# Reading a Nanobody Interface on a WGR Domain-Containing Protein

The target is a WGR domain-containing protein from *Anaerostipes hadrus*, possibly one domain of it: MLIMLKEEDRVINTQCISEIFIRYDNKKCEYDLICTLNQAVSGCNQKVLGRFESQEDAAAILENIVNQYGRGQRIYKMGKK

The starting binder is a nanobody, numbered sequentially along the chain shown: QVQLVESGGGLVQAGGSLRLSCAASGSIDNVLMYGWYRQAPGKERELVAAIFVDNDFTYYADSVKGRFTISRDNAKNTVYLQMNSLKPEDTAVYYCAALDQDDFESYWGQGTQVTVSS

Here is the predicted structure of the unmutated complex.
Amino acid sequence: MLIMLKEEDRVINTQCISEIFIRYDNKKCEYDLICTLNQAVSGCNQKVLGRFESQEDAAAILENIVNQYGRGQRIYKMGKK
Amino acid sequence: QVQLVESGGGLVQAGGSLRLSCAASGSIDNVLMYGWYRQAPGKERELVAAIFVDNDFTYYADSVKGRFTISRDNAKNTVYLQMNSLKPEDTAVYYCAALDQDDFESYWGQGTQVTVSS
Repeated sequence: MLIMLKEEDRVINTQCISEIFIRYDNKKCEYDLICTLNQAVSGCNQKVLGRFESQEDAAAILENIVNQYGRGQRIYKMGKK
Repeated sequence: QVQLVESGGGLVQAGGSLRLSCAASGSIDNVLMYGWYRQAPGKERELVAAIFVDNDFTYYADSVKGRFTISRDNAKNTVYLQMNSLKPEDTAVYYCAALDQDDFESYWGQGTQVTVSS
């Protein structure tokens, strides 16, 4: 499945993702939905998929990603555009 | 941008039922998800149930699974929370919120009080 990151003009292939998880960012006081890439890009193997006010919002989004993957969706858009 | 008006809160005995309604208006084309949240005195606000606009996928907190049902009527731009088998621990102010697709910012209703007596 391809995950589209609209604001970055970027697409991530889920076959290149080892995990997706939620992490609290103490600097911004927000919950980040993060993917770990199988290979580092520019010295970083983590990419933020989205930033949320609450952990439960991020968890709901993560469950929707899993649901669409399980339904055989080919493209998931992190933004509506 | 998005305006939300909640209704249907009140006082109910344990084991009873309530149906909350949330009427959405304004710039609703950019809504990713509608959620029902609750906040009890001295506790943090928690997501109770959510419904995704594009595919009607639903999310529930473990504490309400099997008792609460989120749904929406697209013709009325209205989101519902059917609350069954209510418990005293369900007592809270319930908020409707709309999560924006582009920046994941939330727009909040004013809240409606739900009180469950034993």

Every structure and every binding outcome here is computed, not measured, so experiments could tell a different story.

## 1. F57S and D103Q

What happens when a mutant of the starting design, the first running best, carries F57S in CDR2 and D103Q in CDR3? It is predicted to diminish binding greatly, so the starting design remains the running best. There, the binder's Phe57 lies against the target's Glu63, Asn64 and Asn67, while its Asp103 only grazes the target's Arg51. The model finds no dependable placement for the mutant. Serine offers far less surface than phenylalanine, which may be part of the reason, but the pair doesn't show which substitution matters more.

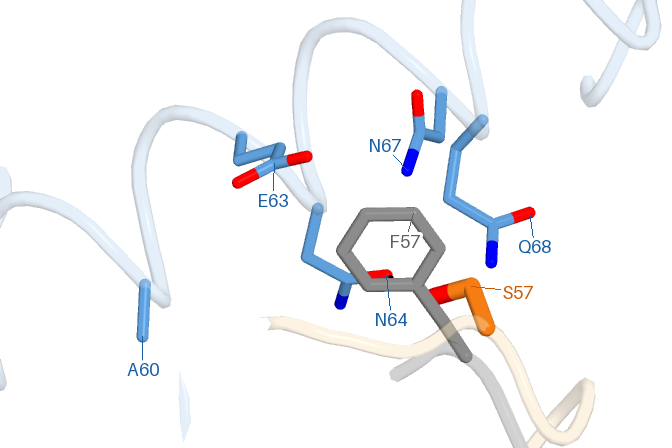
Close-up of F57S, with the old side chain in gray, the new one in orange and target residues, including Glu63, Asn64 and Asn67, in blue. In every panel, a dashed line is a polar contact in that particular model; the description keeps to bonds found in a majority of the models.

## 2. F52N

Phe52 also sits in CDR2. How does the running best respond to F52N alone? Predicted binding diminishes greatly, and the substitution is dropped. The binder's Phe52 rests on the target's Ala60, Ile61 and Asn64, a largely nonpolar patch. With asparagine there, the model no longer settles on a reliable complex. Asparagine is smaller and polar, so it probably makes a poor partner for Ala60 and Ile61. Because nothing else changes, this loss belongs to position 52.

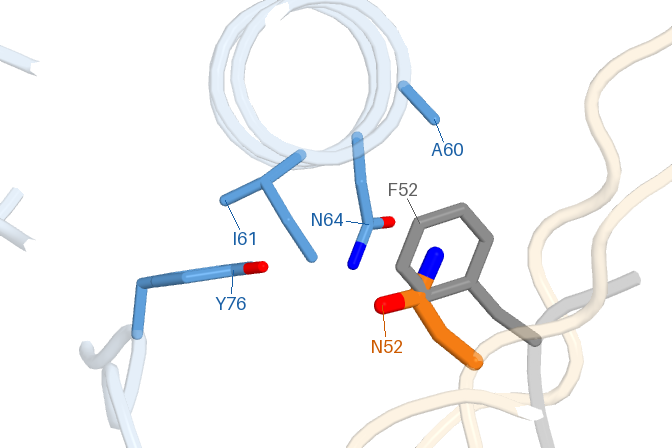
Close-up of F52N, with the target's Ala60, Ile61, Asn64 and Tyr76.

## 3. F52A and Y59V

What if position 52 becomes nonpolar but small, through F52A, while Y59V changes another CDR2 residue? This mutant too is predicted to diminish binding by a wide margin, and the running best stands. Before the change, the binder's Phe52 covers the target's Ala60, Ile61 and Asn64, and its Tyr59 covers Ala60 and Glu63. Afterward, neither new side chain has a trustworthy position. Both substitutions remove an aromatic ring, so lost contact surface is a likely cause, though its division between the two is unknown.

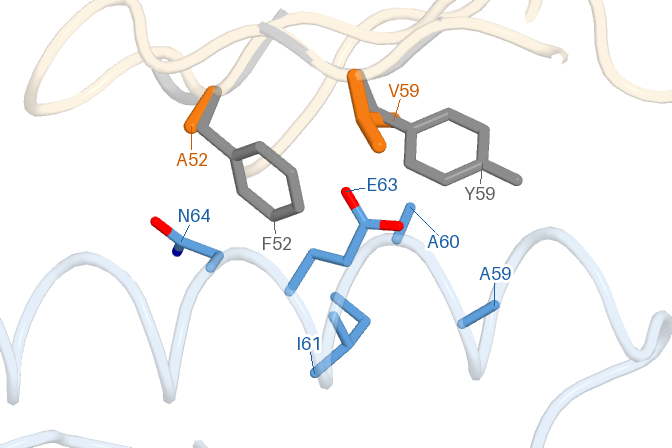
Close-up of F52A and Y59V, laid onto the earlier design's pose, with the target's Ala60, Ile61, Glu63 and Asn64.

## 4. F57W and D102Q

Can position 57 take a larger aromatic residue? This mutant has F57W in CDR2 and D102Q in CDR3. It is predicted to diminish binding greatly, and neither substitution is kept. The binder's Phe57 touches the target's Glu63, Asn64 and Asn67; its Asp102 lies near Glu7, Lys80 and Lys81 with little real contact. The modelled mutant has no dependable pose from which to read new contacts. Tryptophan may simply be too bulky here, but D102Q came with it, so that remains a guess.

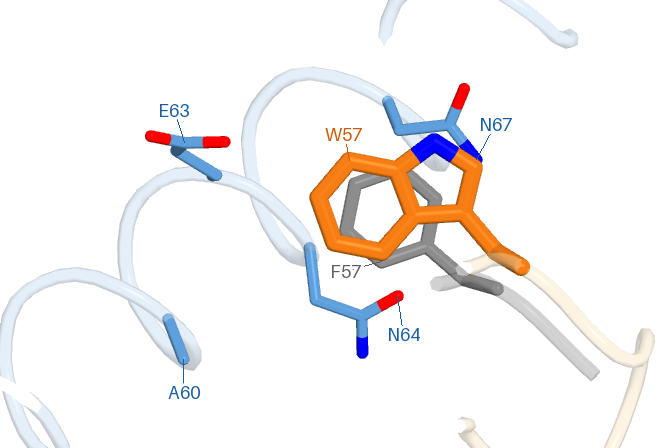
Close-up of F57W, with the target's Ala60, Glu63, Asn64 and Asn67.

## 5. N30S and D102Y

What does a mutant gain or lose with N30S in CDR1 and D102Y in CDR3? It is predicted to boost binding, and both substitutions enter the running best. Residue 30 has no steady target contact before or after. At 102, a slight approach to the target's Glu7, Lys80 and Lys81 gives way to a tyrosine that rests on Lys80 and Lys81, while its backbone hydrogen-bonds to Lys6. Nearby, the binder's Leu99 now meets the target's Phe52. The larger tyrosine probably supplies useful surface, but N30S isn't tested separately.

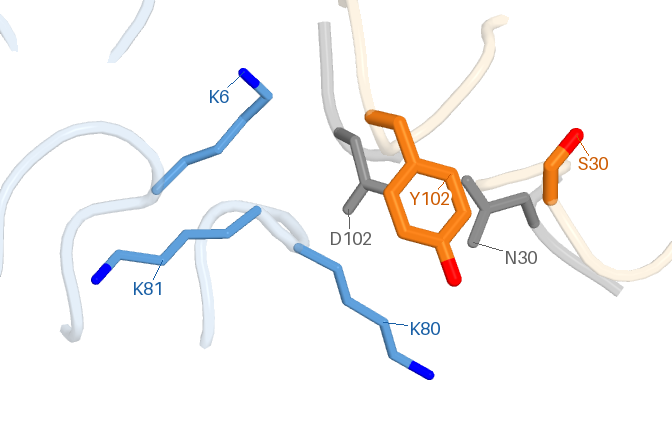
Close-up of D102Y and N30S, with the target's Lys6, Lys80 and Lys81.

## 6. S106N

Near the end of CDR3, what does S106N do to the new running best? Binding is predicted to improve, and Asn106 is carried forward. The binder's Ser106 sits close to the target's Glu53 and Asp57 without engaging either firmly. In the mutant, the backbone of Asn106 hydrogen-bonds to Glu53, and the residue also forms a hydrogen bond to Asp57. Asparagine's longer polar side chain may reach this acidic edge better than serine's. The model also brings the binder's Glu46 near the target's Glu56, a like-charge approach that doesn't cancel the predicted gain.

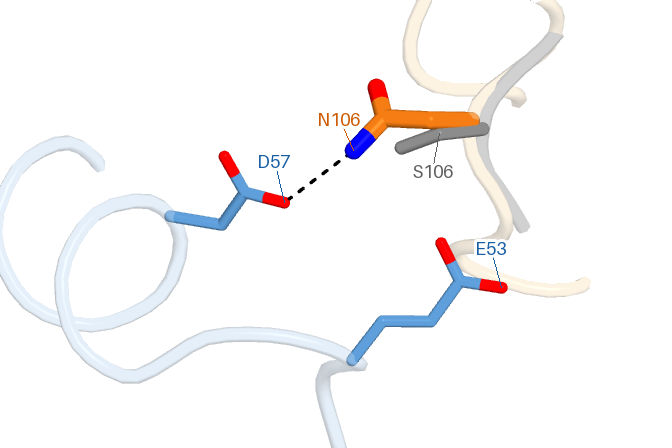
Close-up of S106N, with the target's Glu53 and Asp57.

## 7. E105K

Next door, how does reversing a charge with E105K affect the running best? The mutant is predicted to boost binding, so Lys105 is kept. The binder's Glu105 lies against the target's Glu53, placing two negative charges close together. Lys105 stays against the same residue but brings a positive charge. Replacing repulsion with attraction is the likely benefit, and as a lone substitution it can be credited with the gain.

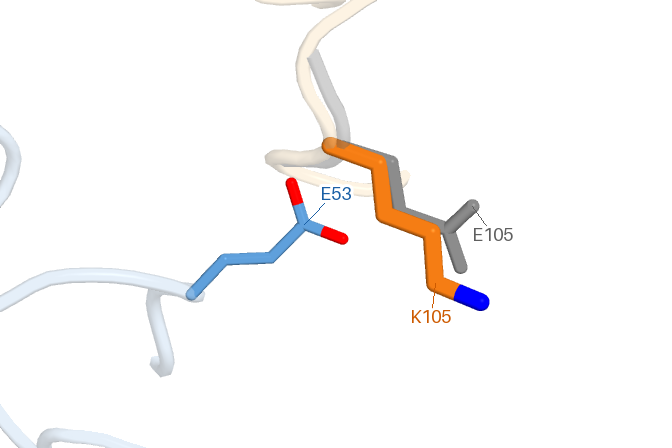
Close-up of E105K, with the target's Glu53.

## 8. F52V and F104I

Could branched aliphatic residues replace two of the binder's phenylalanines, with F52V in CDR2 and F104I in CDR3? Together they are predicted to diminish binding greatly, and the running best is unchanged. Val52 keeps contact with the target's Asn64 but loses Ala60 and Ile61. Ile104 keeps Arg51 and Phe52 but gives up Lys6, Gly50, Met78 and Gly79. New contacts appear, including a backbone hydrogen bond between Ile104 and Glu53, yet they don't make up the predicted loss. Less aromatic surface is a plausible reason, shared by two positions.

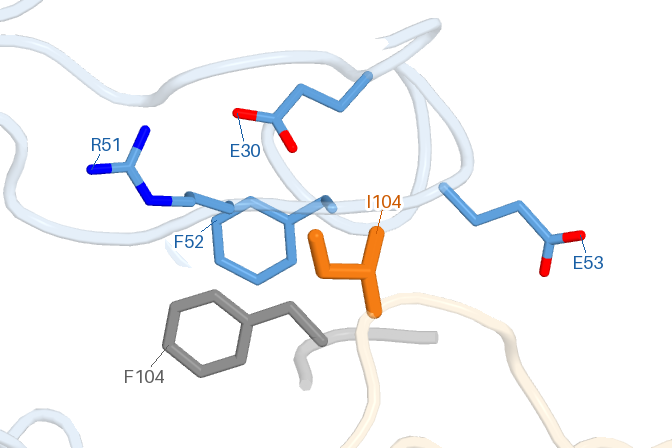
Close-up of F104I, with the old binder laid onto the new pose and the target's Glu30, Arg51, Phe52 and Glu53.

## 9. F57L and Y102T

What if two aromatic residues shrink at once, through F57L in CDR2 and Y102T in CDR3? The result is a predicted drop in binding, plain but not among the largest, and the mutant is set aside. Leu57 only skims the target's Asn64, Asn67 and Arg71, where Phe57 had lain firmly against Glu63, Asn64 and Asn67. Thr102 retains the backbone hydrogen bond to Lys6 but leaves Lys80 and Lys81 uncovered. Lost side-chain surface fits the result, though the two positions can't be separated.

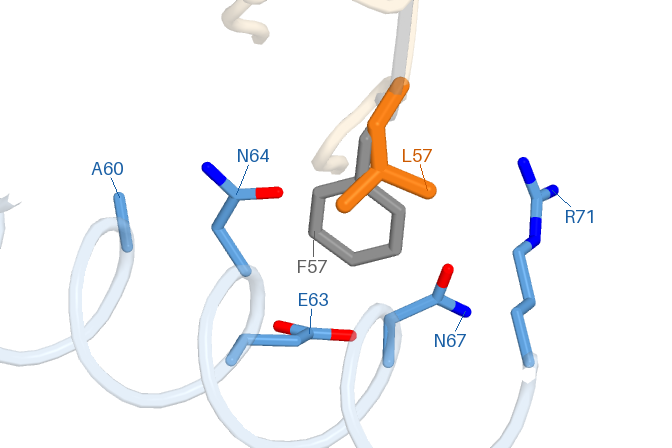
Close-up of F57L, with the target's Ala60, Glu63, Asn64, Asn67 and Arg71.

## 10. F104H and K105E

In CDR3, what follows from F104H combined with K105E? Predicted binding diminishes greatly, and the running best keeps Phe104 and Lys105. His104 still reaches the target's Lys6 and Phe52 and gains a side-chain hydrogen bond to the backbone of Met78, but Phe104's contacts with Gly50, Arg51 and Gly79 are gone. Glu105 restores the like-charge approach to the target's Glu53. Both changes look unfavorable, histidine being the more polar ring, but their shares are unknown.

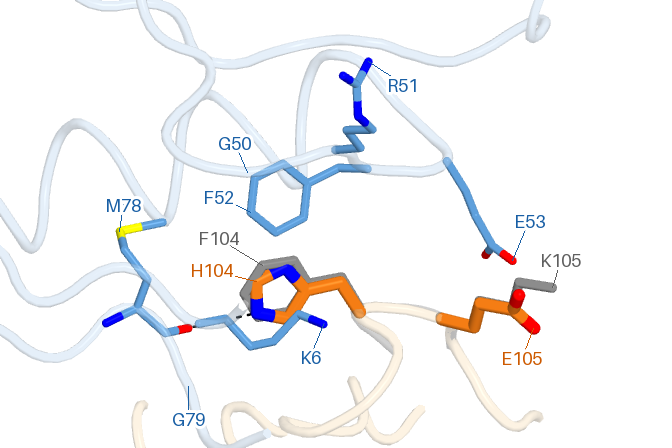
Close-up of F104H and K105E, with the target's Lys6, Phe52, Glu53 and Met78.

## 11. Y59T and F104L

Does the interface tolerate Y59T in CDR2 alongside F104L in CDR3? The mutant is predicted to diminish binding by a large margin, so it isn't adopted. Thr59 still touches the target's Ala60 and forms a hydrogen bond to Glu63. Leu104 keeps Gly50 and Phe52 but loses Lys6, Arg51, Met78 and Gly79. Elsewhere, the binder's Leu99 leaves Phe52, and Gln101 loses its backbone-to-backbone hydrogen bond with Lys80. Both new side chains are smaller than the old ones, which may explain the thinner contact.

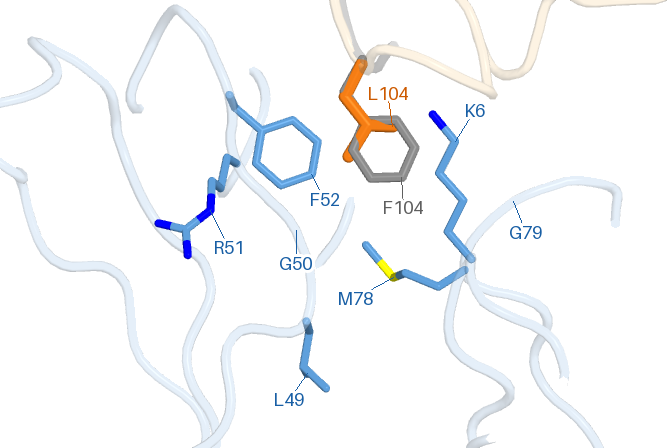
Close-up of F104L, with the target's Lys6, Gly50, Phe52, Met78 and Gly79.

## 12. N55Y and Q101G

What happens when CDR2 gains a ring through N55Y while CDR3 sheds a side chain through Q101G? Binding is predicted to improve, and both substitutions join the running best. Asn55 had one hydrogen bond to the target's Asn64. Tyr55 instead lies against Asn64, Gln68 and Tyr76, and its side chain hydrogen-bonds to the backbone of Lys77. Gly101 keeps the backbone-to-backbone hydrogen bond with Lys80, and the binder's Asp54 now forms a salt bridge with that lysine. Tyrosine's broad, partly polar surface is a likely contributor, but the pair shares the credit.

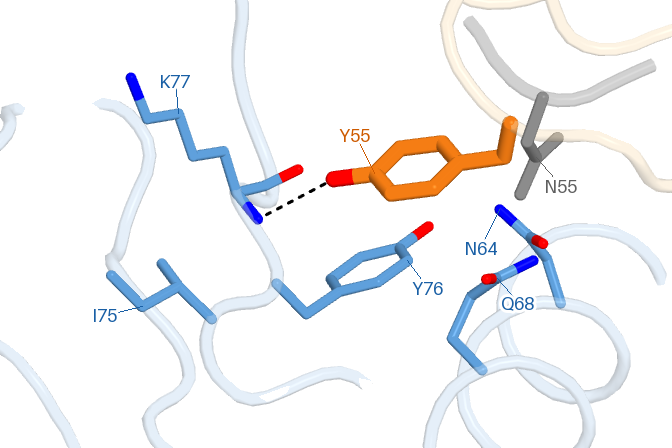
Close-up of N55Y, with the target's Asn64, Gln68, Tyr76 and Lys77.

## 13. Y55L and Y59F

Are the hydroxyl groups of two CDR2 tyrosines dispensable? Here Y55L removes a ring as well, while Y59F removes only the hydroxyl. The mutant is predicted to diminish binding greatly, and both tyrosines stay. Leu55 still meets the target's Gln68 and Tyr76 but loses Asn64 and the hydrogen bond to Lys77's backbone. Phe59 retains its contacts with Ala60 and Glu63. The visible losses therefore sit mostly at 55, though a contribution from Y59F can't be excluded.

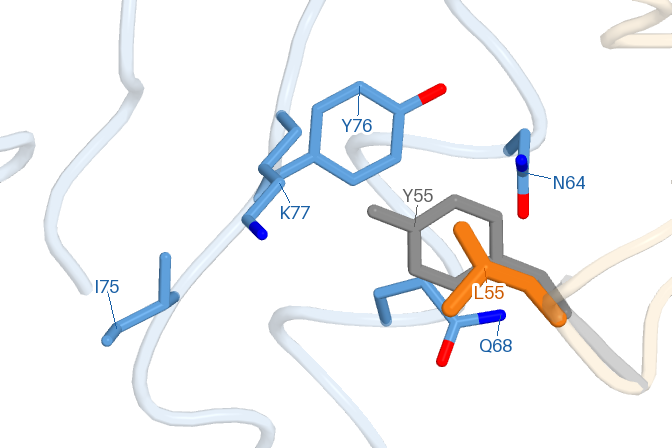
Close-up of Y55L, with the target's Asn64, Gln68, Tyr76 and Lys77.

## 14. G101E

With several target lysines near CDR3, how does G101E fare? It is predicted to diminish binding, and Gly101 remains. Glu101 rests on the target's Lys80 and hydrogen-bonds to its backbone through the side chain, but the earlier backbone-to-backbone bond disappears. The binder's Phe104 also loses contact with Gly79. An opposite charge isn't enough here; the bulkier side chain may disturb the close backbone pairing.

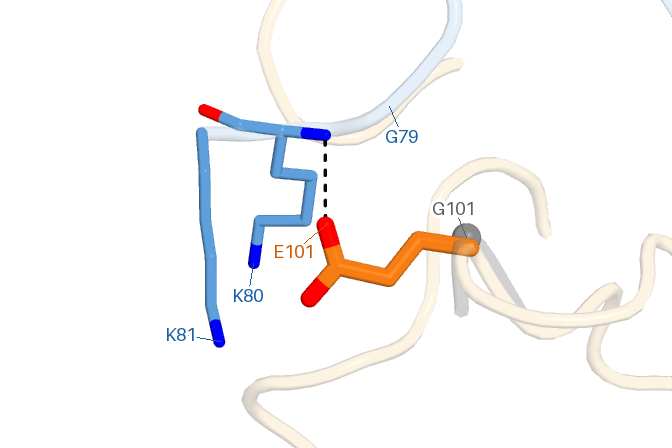
Close-up of G101E, with the target's Gly79, Lys80 and Lys81.

## 15. V31T

In CDR1, what does V31T change? Predicted binding is essentially level, so the running best keeps Val31. Either residue makes a backbone hydrogen bond to the target's Lys80. Since that contact doesn't use the side chain, the modest swap plausibly matters little.

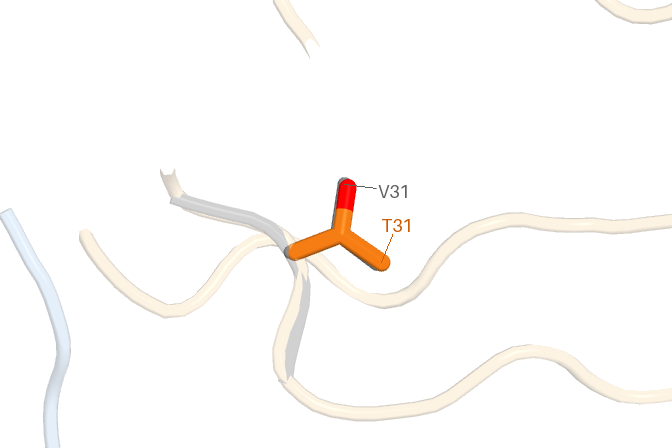
Close-up of V31T, where no target residue is close enough to be drawn.

## 16. D56E

Does lengthening an acidic CDR2 side chain with D56E matter? The mutant is predicted to bind about as well as the running best, which isn't replaced. Asp56 forms a salt bridge with the target's Arg71; Glu56 makes only loose contact with Asn67, Gln68 and Arg71. Losing the bridge without a clear predicted penalty suggests that it adds little here.

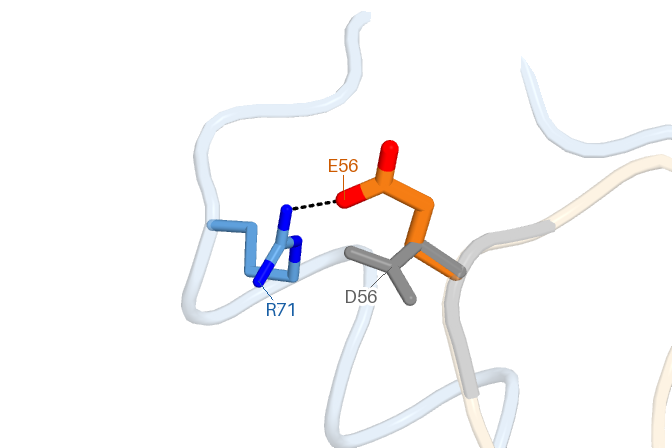
Close-up of D56E, with the target's Arg71.

## 17. D54S and F57S

How does the running best handle two serines in CDR2, D54S and F57S? They are predicted to diminish binding, and neither is retained. Ser54 loses the salt bridge with the target's Lys80 and finds no steady replacement. Ser57 hydrogen-bonds to Asn64 and Gln68 but gives up Phe57's broader contact with Glu63, Asn64 and Asn67. Lost charge pairing and lost aromatic surface could both contribute.

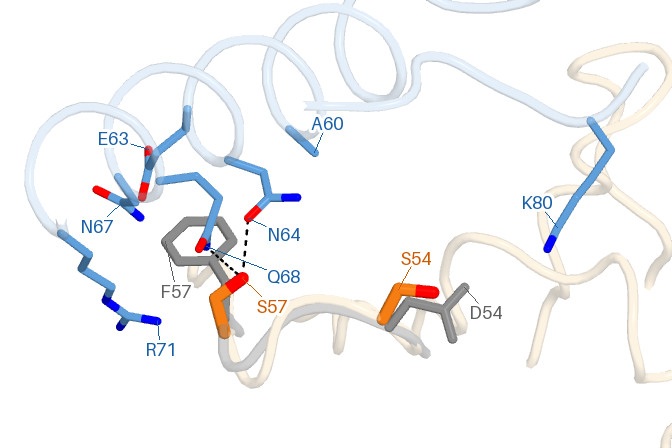
Close-up of D54S and F57S, with the target's Glu63, Asn64, Asn67, Gln68 and Lys80.

The overall best is the running best reached with N55Y and Q101G, which also carries N30S, D102Y, S106N and E105K; its predicted binding is far better than the starting design's: QVQLVESGGGLVQAGGSLRLSCAASGSIDSVLMYGWYRQAPGKERELVAAIFVDYDFTYYADSVKGRFTISRDNAKNTVYLQMNSLKPEDTAVYYCAALDGYDFKNYWGQGTQVTVSS

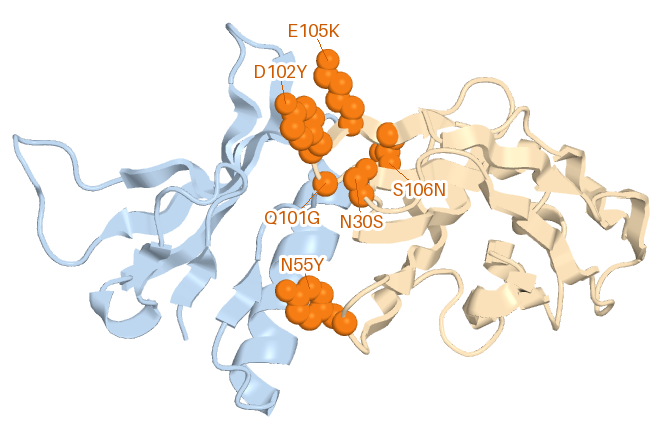
The whole final complex, with the target in pale blue, the binder in pale orange and side chains that differ from the start as orange spheres.

## What this target wants from a binder

The predictions favor an aromatic CDR2 surface against the target's helices. Phe52 has the clearest support: asparagine alone is heavily penalized, and alanine and valine fail in combinations. Phe57 also looks valuable, since serine, leucine and tryptophan all appear in weaker mutants, though always with a partner. Tyr59 is best kept, with the same caution. Tyr55 suits a site that offers both surface and a backbone hydrogen bond.

In CDR3, the predictions favor phenylalanine at 104 over histidine, isoleucine or leucine, though each was paired with another change. Tyr102 fits beside the target's lysines, again without isolated proof. Lysine at 105 suits acidic Glu53, and asparagine at 106 suits Glu53 and Asp57; both are supported by single substitutions. Glycine at 101 is favored over glutamate, while its advantage over glutamine remains untested by itself.

Positions 31 and 56 appear more forgiving of the modest swaps tried. What to avoid is trimming the aromatic contacts, placing a negative charge beside Glu53, or assuming that a new hydrogen bond will repay lost surface.